Scientist: The target is a bacterial PTS EIIA type-4 domain-containing protein, with this sequence: MKYGIVIAHGPLGDAFLKAAKSIMGTDEGLFPLSVTDMSLQEIESRLTSIVNEPCDDVEGIIVMACLRGGSSWNVSAAVAKDRPHVRLVSGLNLAMLLTFLLKRDILSLDELVEEMKKEAAKGITSLQLAG

The starting antibody Fv, numbered sequentially along each chain, is: VH: QVQLLQGGAGLLKPSETLSLTCAVYGGFVELYDWSWIRQPPGKGLEWIGEIDDEGNTKYNPSLESRISISVDTSKNQVFLRVRFVTAADTAVYFCSGKPAIVTLEGFKVIWGQGTMVTVSS VL: DIVMTQSPLSLPVTPGEPASISCRSSQSRLESKALMGLVWYLQKPGQAPHLLIYLALKRASGVPGRFSGSGSGTDFTLKISRVEVEDVGVYYCMQSDDDSSTFGQGTKLEIK

In silico complex, binder last:
């Protein structure tokens, strides 16, 4: 199974998991990580704990952040740097998360990251008025 | 709920152009990938072609020279044209849509009820 | 063009018994692409087809749990764990690639 880590400010990570469970019927293999009130060391320690536990059952780990850049992104990138089974993606929205859950059993880790980015962007539109 | 209403002429003479419409209710035509499928009487399903949400078309190679599929967002409709029809084009014609994007309602494929098209001999 | 070959073409089944329908692609593709492009439809008598399985493995909304899809590479299977009278109809696999989509010939499931 491929696992996902949702890094977000405040209660947003938990809210993402609740929404995913409501829509897809599962949040299995998803881990919320709130960066509010955490030091950079705490964030690093918890990410490292999750990603350092690779076993035969773990096919890969995708870390999903809402925003690119900043301290939480930089810590996540450092944790992922030397781990070929870990990927880091920014621009998390609900479409990205649902795509992860829907296709994680079908796509390779790299294919899944590309599909997640594609689907996350594809739904970003505005109503085009015909007149 | 998205619903499809098919329309267009059901009886044609050889060499005429078949024109079918698929009107979309309860949704926006541009949020779907659209396919046309036909079924000759007593036979299996045949894929005719599709148009994606960006307007790109793909057609069955055996029909490609005679087929056009288009979308009109102002009318919220999908169109199929088949030029130079023969008796071999006699079939029930279906339009079908699948979401081009992830939705809160999950993944659904919707089908029209079909339009019987007869090409006289 | 990809050719999709279904087996069997006719499948008489006693209610309550399992059923299995296979679909084979004429072309080998990257496994993820093959899985992403494969769907199963049921056409009940007098009706338009409706989706049963998508992404080769996932049940569509409202499809009973007795239906399951499996497969890899060129070989795909639809299973019904316990056939019910309402399952009568013609089952089609369809594979999509970058250029086109292709239906299998159909498998007529009937109650014997």
């Amino acid at each position: 199974m491929k696992y996902g880590i949702v890094i977000a400010h405040g209660p947003l990570g938990d809210a993402f998991l609740k929404a995913a469970k409501s829509i897809m019927g599962t949040d299995e293999g998803l881990f919320p990580l709130s960066v509010t009130d955490m030091s950079l060391q705490e964030i690093e320690s918890r990410l490292t704990s999750i990603v350092n536990e690779p076993c035969d059952d773990v096919e890969g780990i995708i870390v999903m952040a809402c925003l690119r850049g900043g301290s939480s992104w930089n810590v996540s990138a450092a944790v992922a740097k030397d781990r070929p089974h870990v990927r880091l993606v920014s621009g998390l929205n609900l479409a990205m998360l649902l795509t992860f859950l829907l296709k994680r059993d079908i796509l390779s880790l790299d294919e899944l990251v590309e599909e997640m980015k594609k689907e996350a962007a594809k739904g970003i539109t505005s109503l085009q008025l015909a007149g | 709920q998205v619903q499809l209403l098919q329309g267009g002429a059901g009886l044609l003479k050889p060499s005429e152009t078949l024109s079918l419409t698929c009107a979309v209710y309860g949704g926006f035509v541009e949020l779907y990938d659209w396919s046309w499928i036909r079924q000759p009487p007593g036979k299996g399903l045949e894929w005719i072609g599709e148009i994606d949400d960006e307007g790109n078309t793909k057609y069955n190679p055996s029909l490609e020279s005679r087929i056009s599929i288009s979308v009109d967002t102002s009318k919220n409709q999908v169109f199929l044209r088949v030029r130079f029809v023969t008796a071999a084009d006699t079939a029930v014609y279906f339009c079908s849509g699948k979401p081009a994007i992830v939705t809160l309602e999950g993944f659904k494929v919707i089908w029209g009820q079909g339009t019987m098209v007869t090409v006289s001999s | 063009d990809i050719v999709m070959t279904q087996s069997p073409l006719s499948l008489p089944v006693t209610p309550g018994e399992p059923a299995s329908i296979s679909c084979r692609s004429s072309q080998s593709r990257l496994e993820s692409k093959a899985l992403m492009g494969l769907v199963w439809y049921l056409q009940k008598p007098g009706q338009a087809p409706h989706l049963l399985i998508y992404l080769a493995l996932k049940r569509a909304s409202g499809v009973p749990g007795r239906f399951s899809g499996s497969g890899s590479g060129t070989d795909f299977t639809l299973k019904i764990s316990r056939v019910e009278v309402e399952d009568v109809g013609v089952y089609y696999c369809m594979q999509s690639d970058d250029d086109s989509s292709t239906f299998g010939q159909g498998t007529k499931l009937e109650i014997k």

Colleague: All structures here are computed, and each binding change reflects how a structure prediction model rates the variant's interface, not a measurement.

Scientist: What does tyrosine in place of VL Ser32, in CDR-L1, do?

Colleague: It is expected to reduce affinity, so the parent stands. The serine lies against the target's Leu107 and hydrogen-bonds to its Glu111. With tyrosine, the model cannot place the antibody reliably; perhaps the ring is too bulky for that spot.

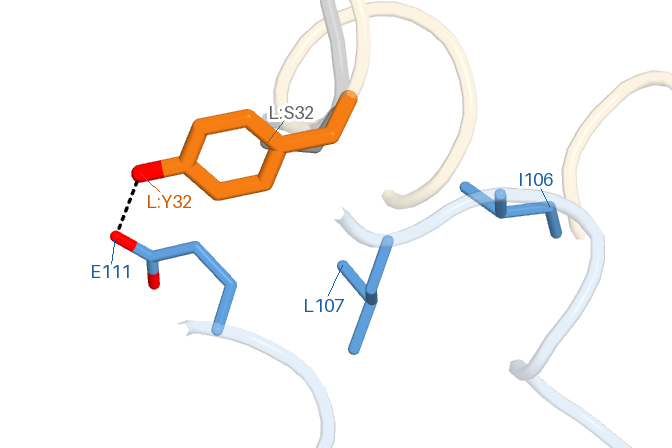
Tyrosine in place of VL Ser32, with the old side chain gray, the new one orange, and target Ile106, Leu107 and Glu111 blue. Only one of the repeated predictions is pictured each time, with dashes for its possible hydrogen bonds; a bond that most other predictions lack is treated as absent in the text.

Scientist: And phenylalanine in place of VH Glu30, in CDR-H1, together with isoleucine in place of VL Tyr54, in the framework?

Colleague: Predicted affinity is essentially unchanged, and neither is kept. The phenylalanine reaches target Leu127, where glutamate had no stable contact, while the isoleucine gives up tyrosine's packing on target Leu102. Elsewhere, VH Phe107 meets that leucine and VL Ser32 leaves target Leu107. These changes may cancel out.

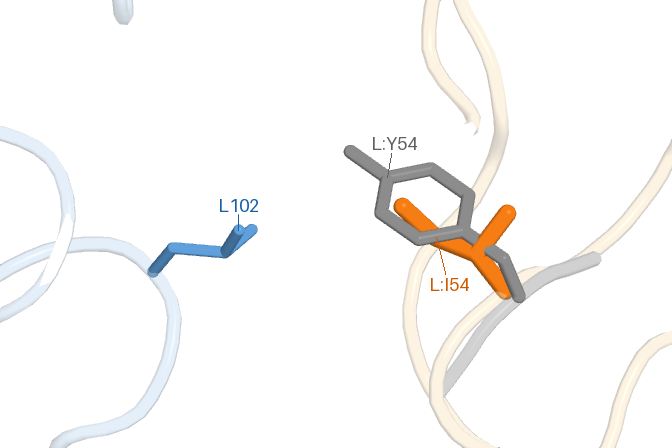
Isoleucine in place of VL Tyr54, with target Leu102.

Scientist: What about lysine in place of VL Tyr54, alone?

Colleague: The predicted effect is neutral, and the parent stays. Lysine also loses the contact with target Leu102, which suggests that the tyrosine's packing contributes little overall.

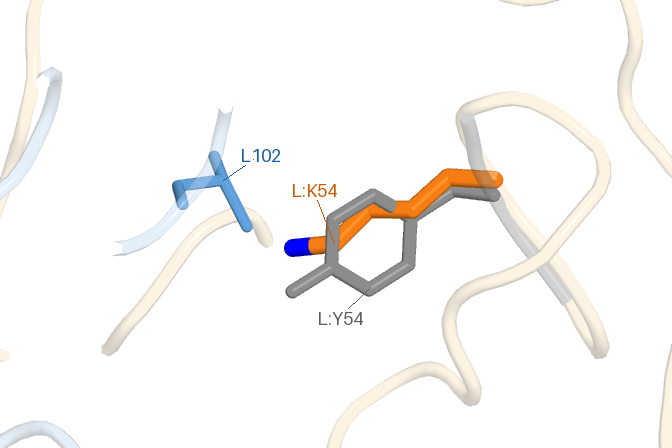
Lysine in place of VL Tyr54, with target Leu102.

Scientist: The next step puts glutamine in place of VH Glu30 and glycine in place of VH Ile101, in CDR-H3.

Colleague: That is a predicted gain, and both edits enter the parent. Glutamine grazes target Leu127 and Gln128. Isoleucine rested against target Lys122, whereas glycine only brushes it and Glu119, and VH Ala100 loses its backbone hydrogen bond to that lysine. These contacts don't explain the gain, and neither edit can take the credit alone.

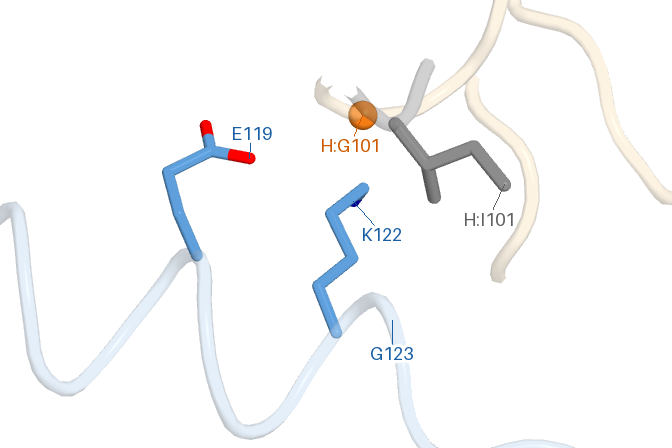
Glycine in place of VH Ile101, with target Glu119, Lys122 and Gly123.

Scientist: How about arginine in place of VH Asp53, in CDR-H2, with alanine in place of VL Ser32?

Colleague: This variant is predicted to bind more weakly than the new parent and is dropped. The aspartate forms a salt bridge with target Lys122, which positively charged arginine cannot do, and alanine lacks the hydroxyl that bonds to target Glu111. Either could matter, but the modelled complex is too uncertain to show new contacts.

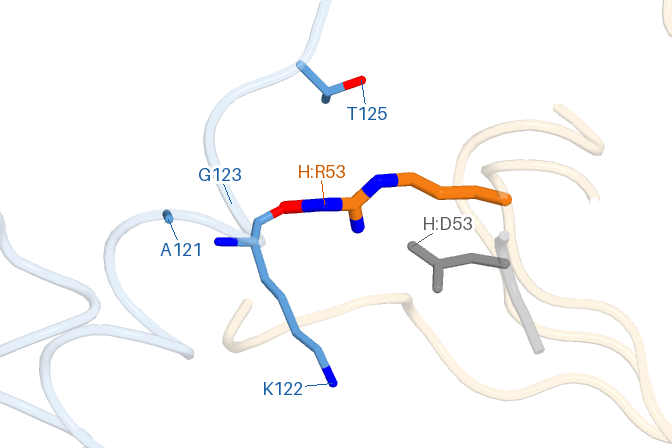
Arginine in place of VH Asp53, with target Ala121, Lys122, Gly123 and Thr125.

Scientist: And glycine in place of VH Asp53, again with alanine in place of VL Ser32?

Colleague: The predicted loss is large, so the parent stays. The same two polar groups are gone, and no dependable binding arrangement emerges. Glycine is uncharged, so repulsion from target Lys122 cannot account for both steps. Losing the original bonds is a likelier common cause.

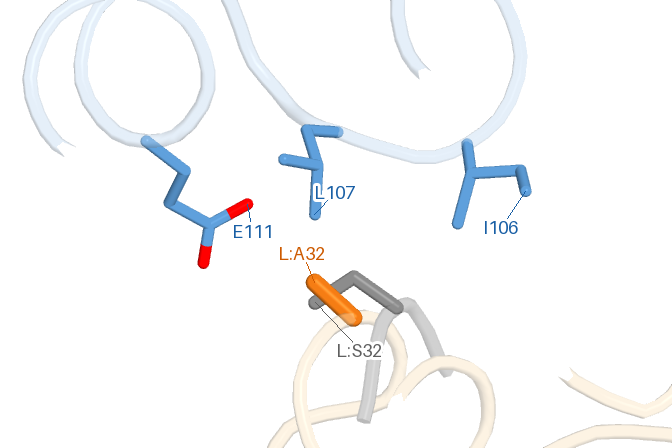
Alanine in place of VL Ser32, with target Ile106, Leu107 and Glu111.

Scientist: What happens with tyrosine in place of VH Phe28, in CDR-H1?

Colleague: Expected affinity holds about level, and phenylalanine remains. Both rings lie against target Leu127, and tyrosine also reaches Leu129. The added hydroxyl seems tolerated, but the extra contact brings no evident benefit.

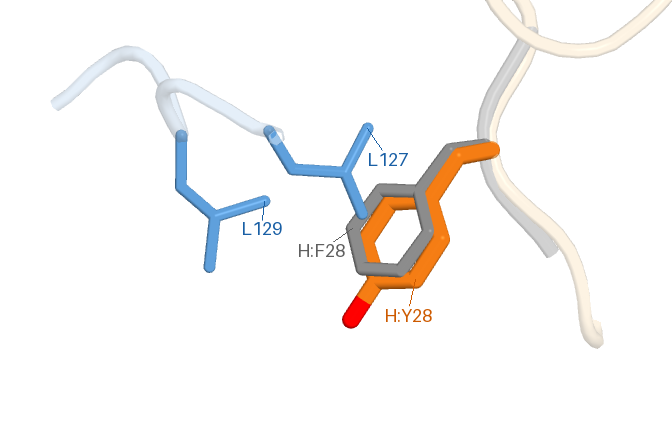
Tyrosine in place of VH Phe28, with target Leu127 and Leu129.

Scientist: And isoleucine in place of VH Phe28?

Colleague: The predicted effect is negative, and the edit is set aside. The ring that met target Leu127 is gone, and the antibody's placement becomes uncertain. Since tyrosine is tolerated, the site may need an aromatic ring's reach or flat shape more than hydrophobicity alone.

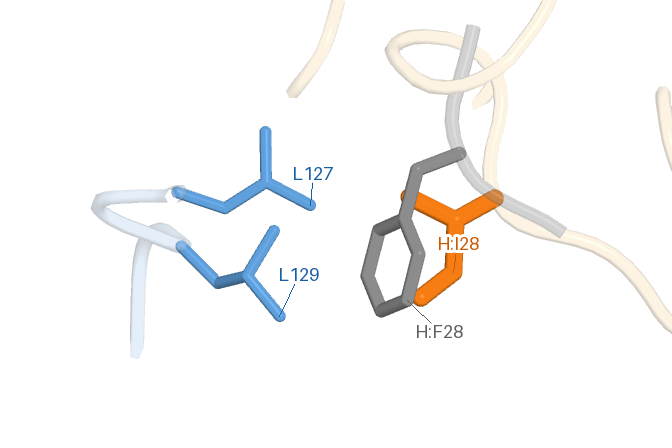
Isoleucine in place of VH Phe28, with target Leu127 and Leu129.

Scientist: What about arginine in place of VL Leu30, in CDR-L1?

Colleague: It is expected to reduce affinity, so leucine stays. The leucine makes only glancing contact with target Glu111. Arginine could in principle pair with that acid, but the model finds no reliable arrangement. The leucine might help shape its loop, though the contacts don't settle this.

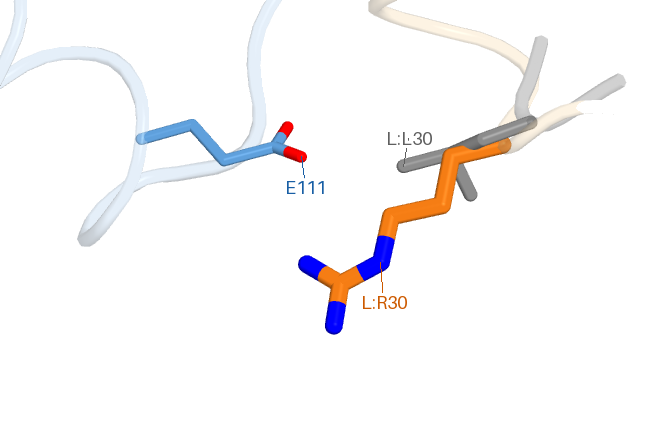
Arginine in place of VL Leu30, with target Glu111.

Scientist: How does histidine in place of VL Tyr54 fare?

Colleague: It is expected to enhance affinity and joins the parent. The smaller, more polar ring just skims target Leu102, where tyrosine packed against it. With isoleucine and lysine, this suggests that close packing here is dispensable, but it doesn't explain why histidine does better.

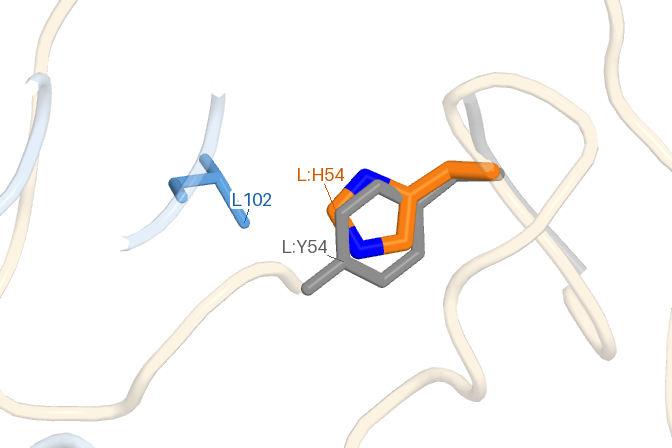
Histidine in place of VL Tyr54, with target Leu102.

Scientist: And lysine in place of VL Ser32?

Colleague: That is a predicted loss against the updated parent, so serine remains. Lysine keeps the packing on target Leu107 but loses the hydrogen bond to Glu111, and forms no salt bridge despite the opposite charges. Taken with the earlier edits here, this suggests that a short side chain with a hydroxyl fits best.

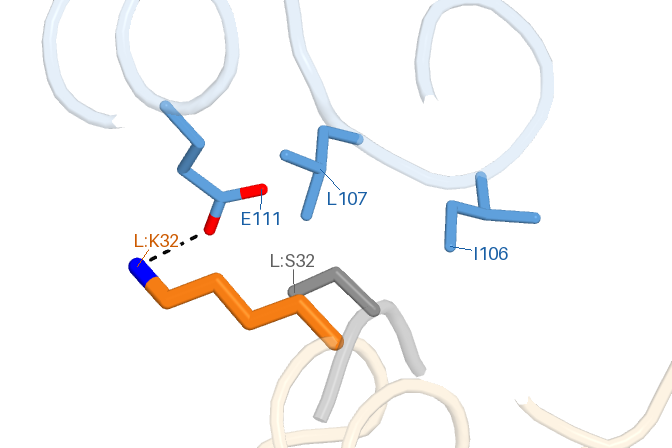
Lysine in place of VL Ser32, with target Ile106, Leu107 and Glu111.

Scientist: What does phenylalanine in place of VL Lys58, in CDR-L2, do?

Colleague: The variant is predicted to bind much more weakly and is not kept. Lysine forms a salt bridge with target Asp105, which an uncharged ring cannot supply, and the model no longer settles on a complex. This single edit points to the charge pair as an anchor.

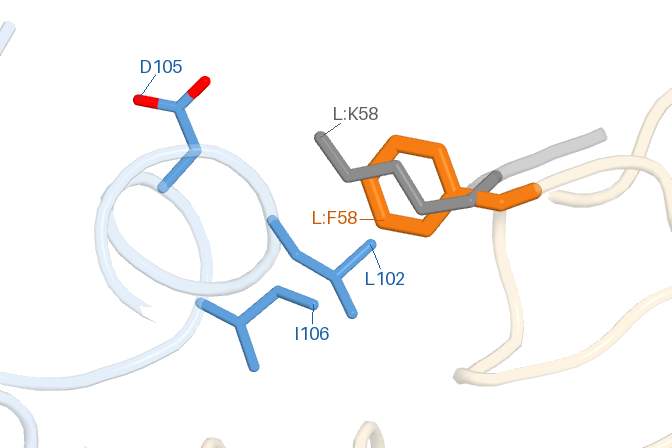
Phenylalanine in place of VL Lys58, with target Leu102, Asp105 and Ile106.

Scientist: And asparagine in place of VH Asp53, with serine in place of VL Lys58?

Colleague: The predicted effect is strongly negative, and the parent stands. Both replacements are polar but neutral, so neither can maintain the salt bridges to target Lys122 and Asp105, and the binding geometry is unresolved. Polarity alone appears insufficient, though the two edits' shares can't be separated.

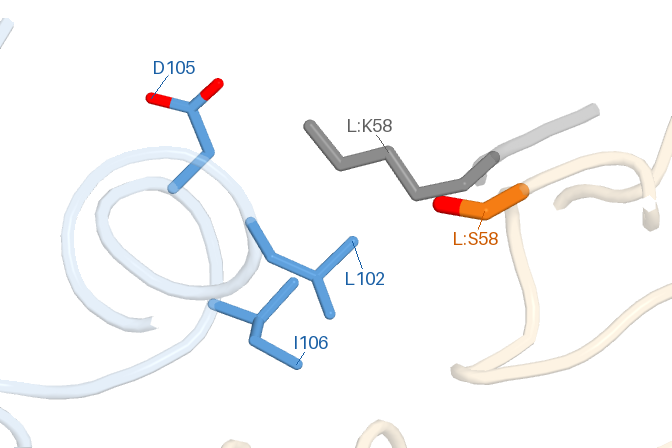
Serine in place of VL Lys58, with target Leu102, Asp105 and Ile106.

Scientist: What about tryptophan in place of VH Val102, in CDR-H3?

Colleague: It brings a large predicted gain and is carried forward. Valine touches target Ala95 and Leu98. Tryptophan keeps both, extends to Met24 and Leu102, and hydrogen-bonds to Thr99. VL Met36 also gains packing on target Lys103 and Ile106. The broad indole probably fills a hydrophobic patch between helices that valine only partly covers, while its NH can serve a polar partner.

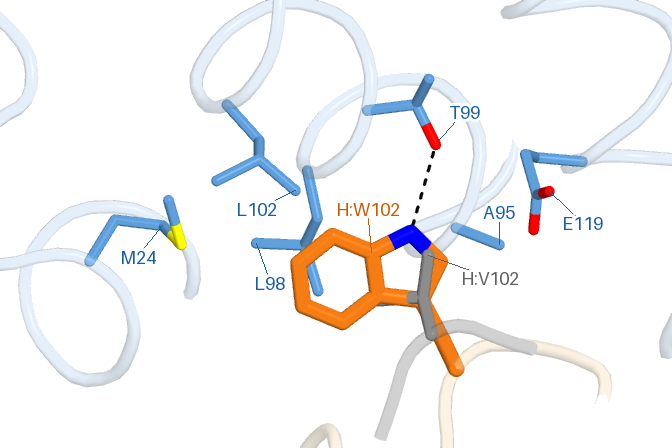
Tryptophan in place of VH Val102, with target Met24, Ala95, Leu98, Thr99, Leu102 and Glu119.

Scientist: Which design is best overall?

Colleague: The one with VH Gln30, Gly101 and Trp102, plus VL His54. It is predicted to bind far more tightly than the start, with moderate confidence in the interface. Its sequence is: VH: QVQLLQGGAGLLKPSETLSLTCAVYGGFVQLYDWSWIRQPPGKGLEWIGEIDDEGNTKYNPSLESRISISVDTSKNQVFLRVRFVTAADTAVYFCSGKPAGWTLEGFKVIWGQGTMVTVSS VL: DIVMTQSPLSLPVTPGEPASISCRSSQSRLESKALMGLVWYLQKPGQAPHLLIHLALKRASGVPGRFSGSGSGTDFTLKISRVEVEDVGVYYCMQSDDDSSTFGQGTKLEIK

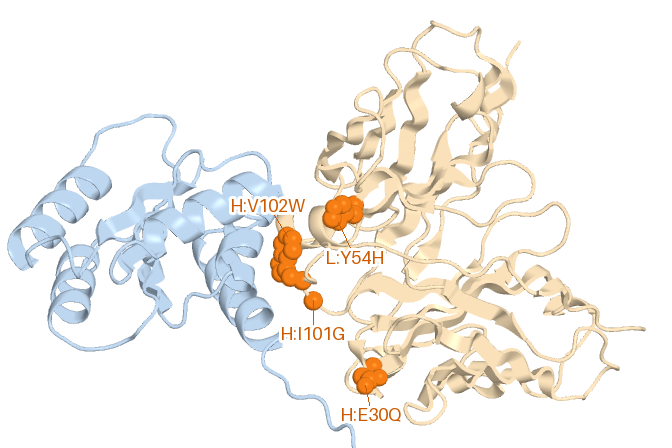
The final complex, with the target pale blue, the binder pale orange and the side chains that differ from the start as orange spheres.

Scientist: So what does this target want from a binder?

Colleague: The predictions favor a large aromatic at VH 102, covering the target's helical patch and bonding to Thr99. Nonpolar VL Leu35, Met36 and Leu55 together cover target Leu102, Lys103, Ile106 and Leu107. Around these, they favor a positive charge at VL 58 for target Asp105, a small hydroxyl at VL 32 for target Glu111, and an acid at VH 53 for target Lys122, although that acid is never changed alone. VH 28 prefers a ring, and VL 54 is permissive, with histidine favored. They argue against removing the salt bridges, enlarging VL Ser32, or putting a positive side chain in CDR-L1 merely because target Glu111 is nearby.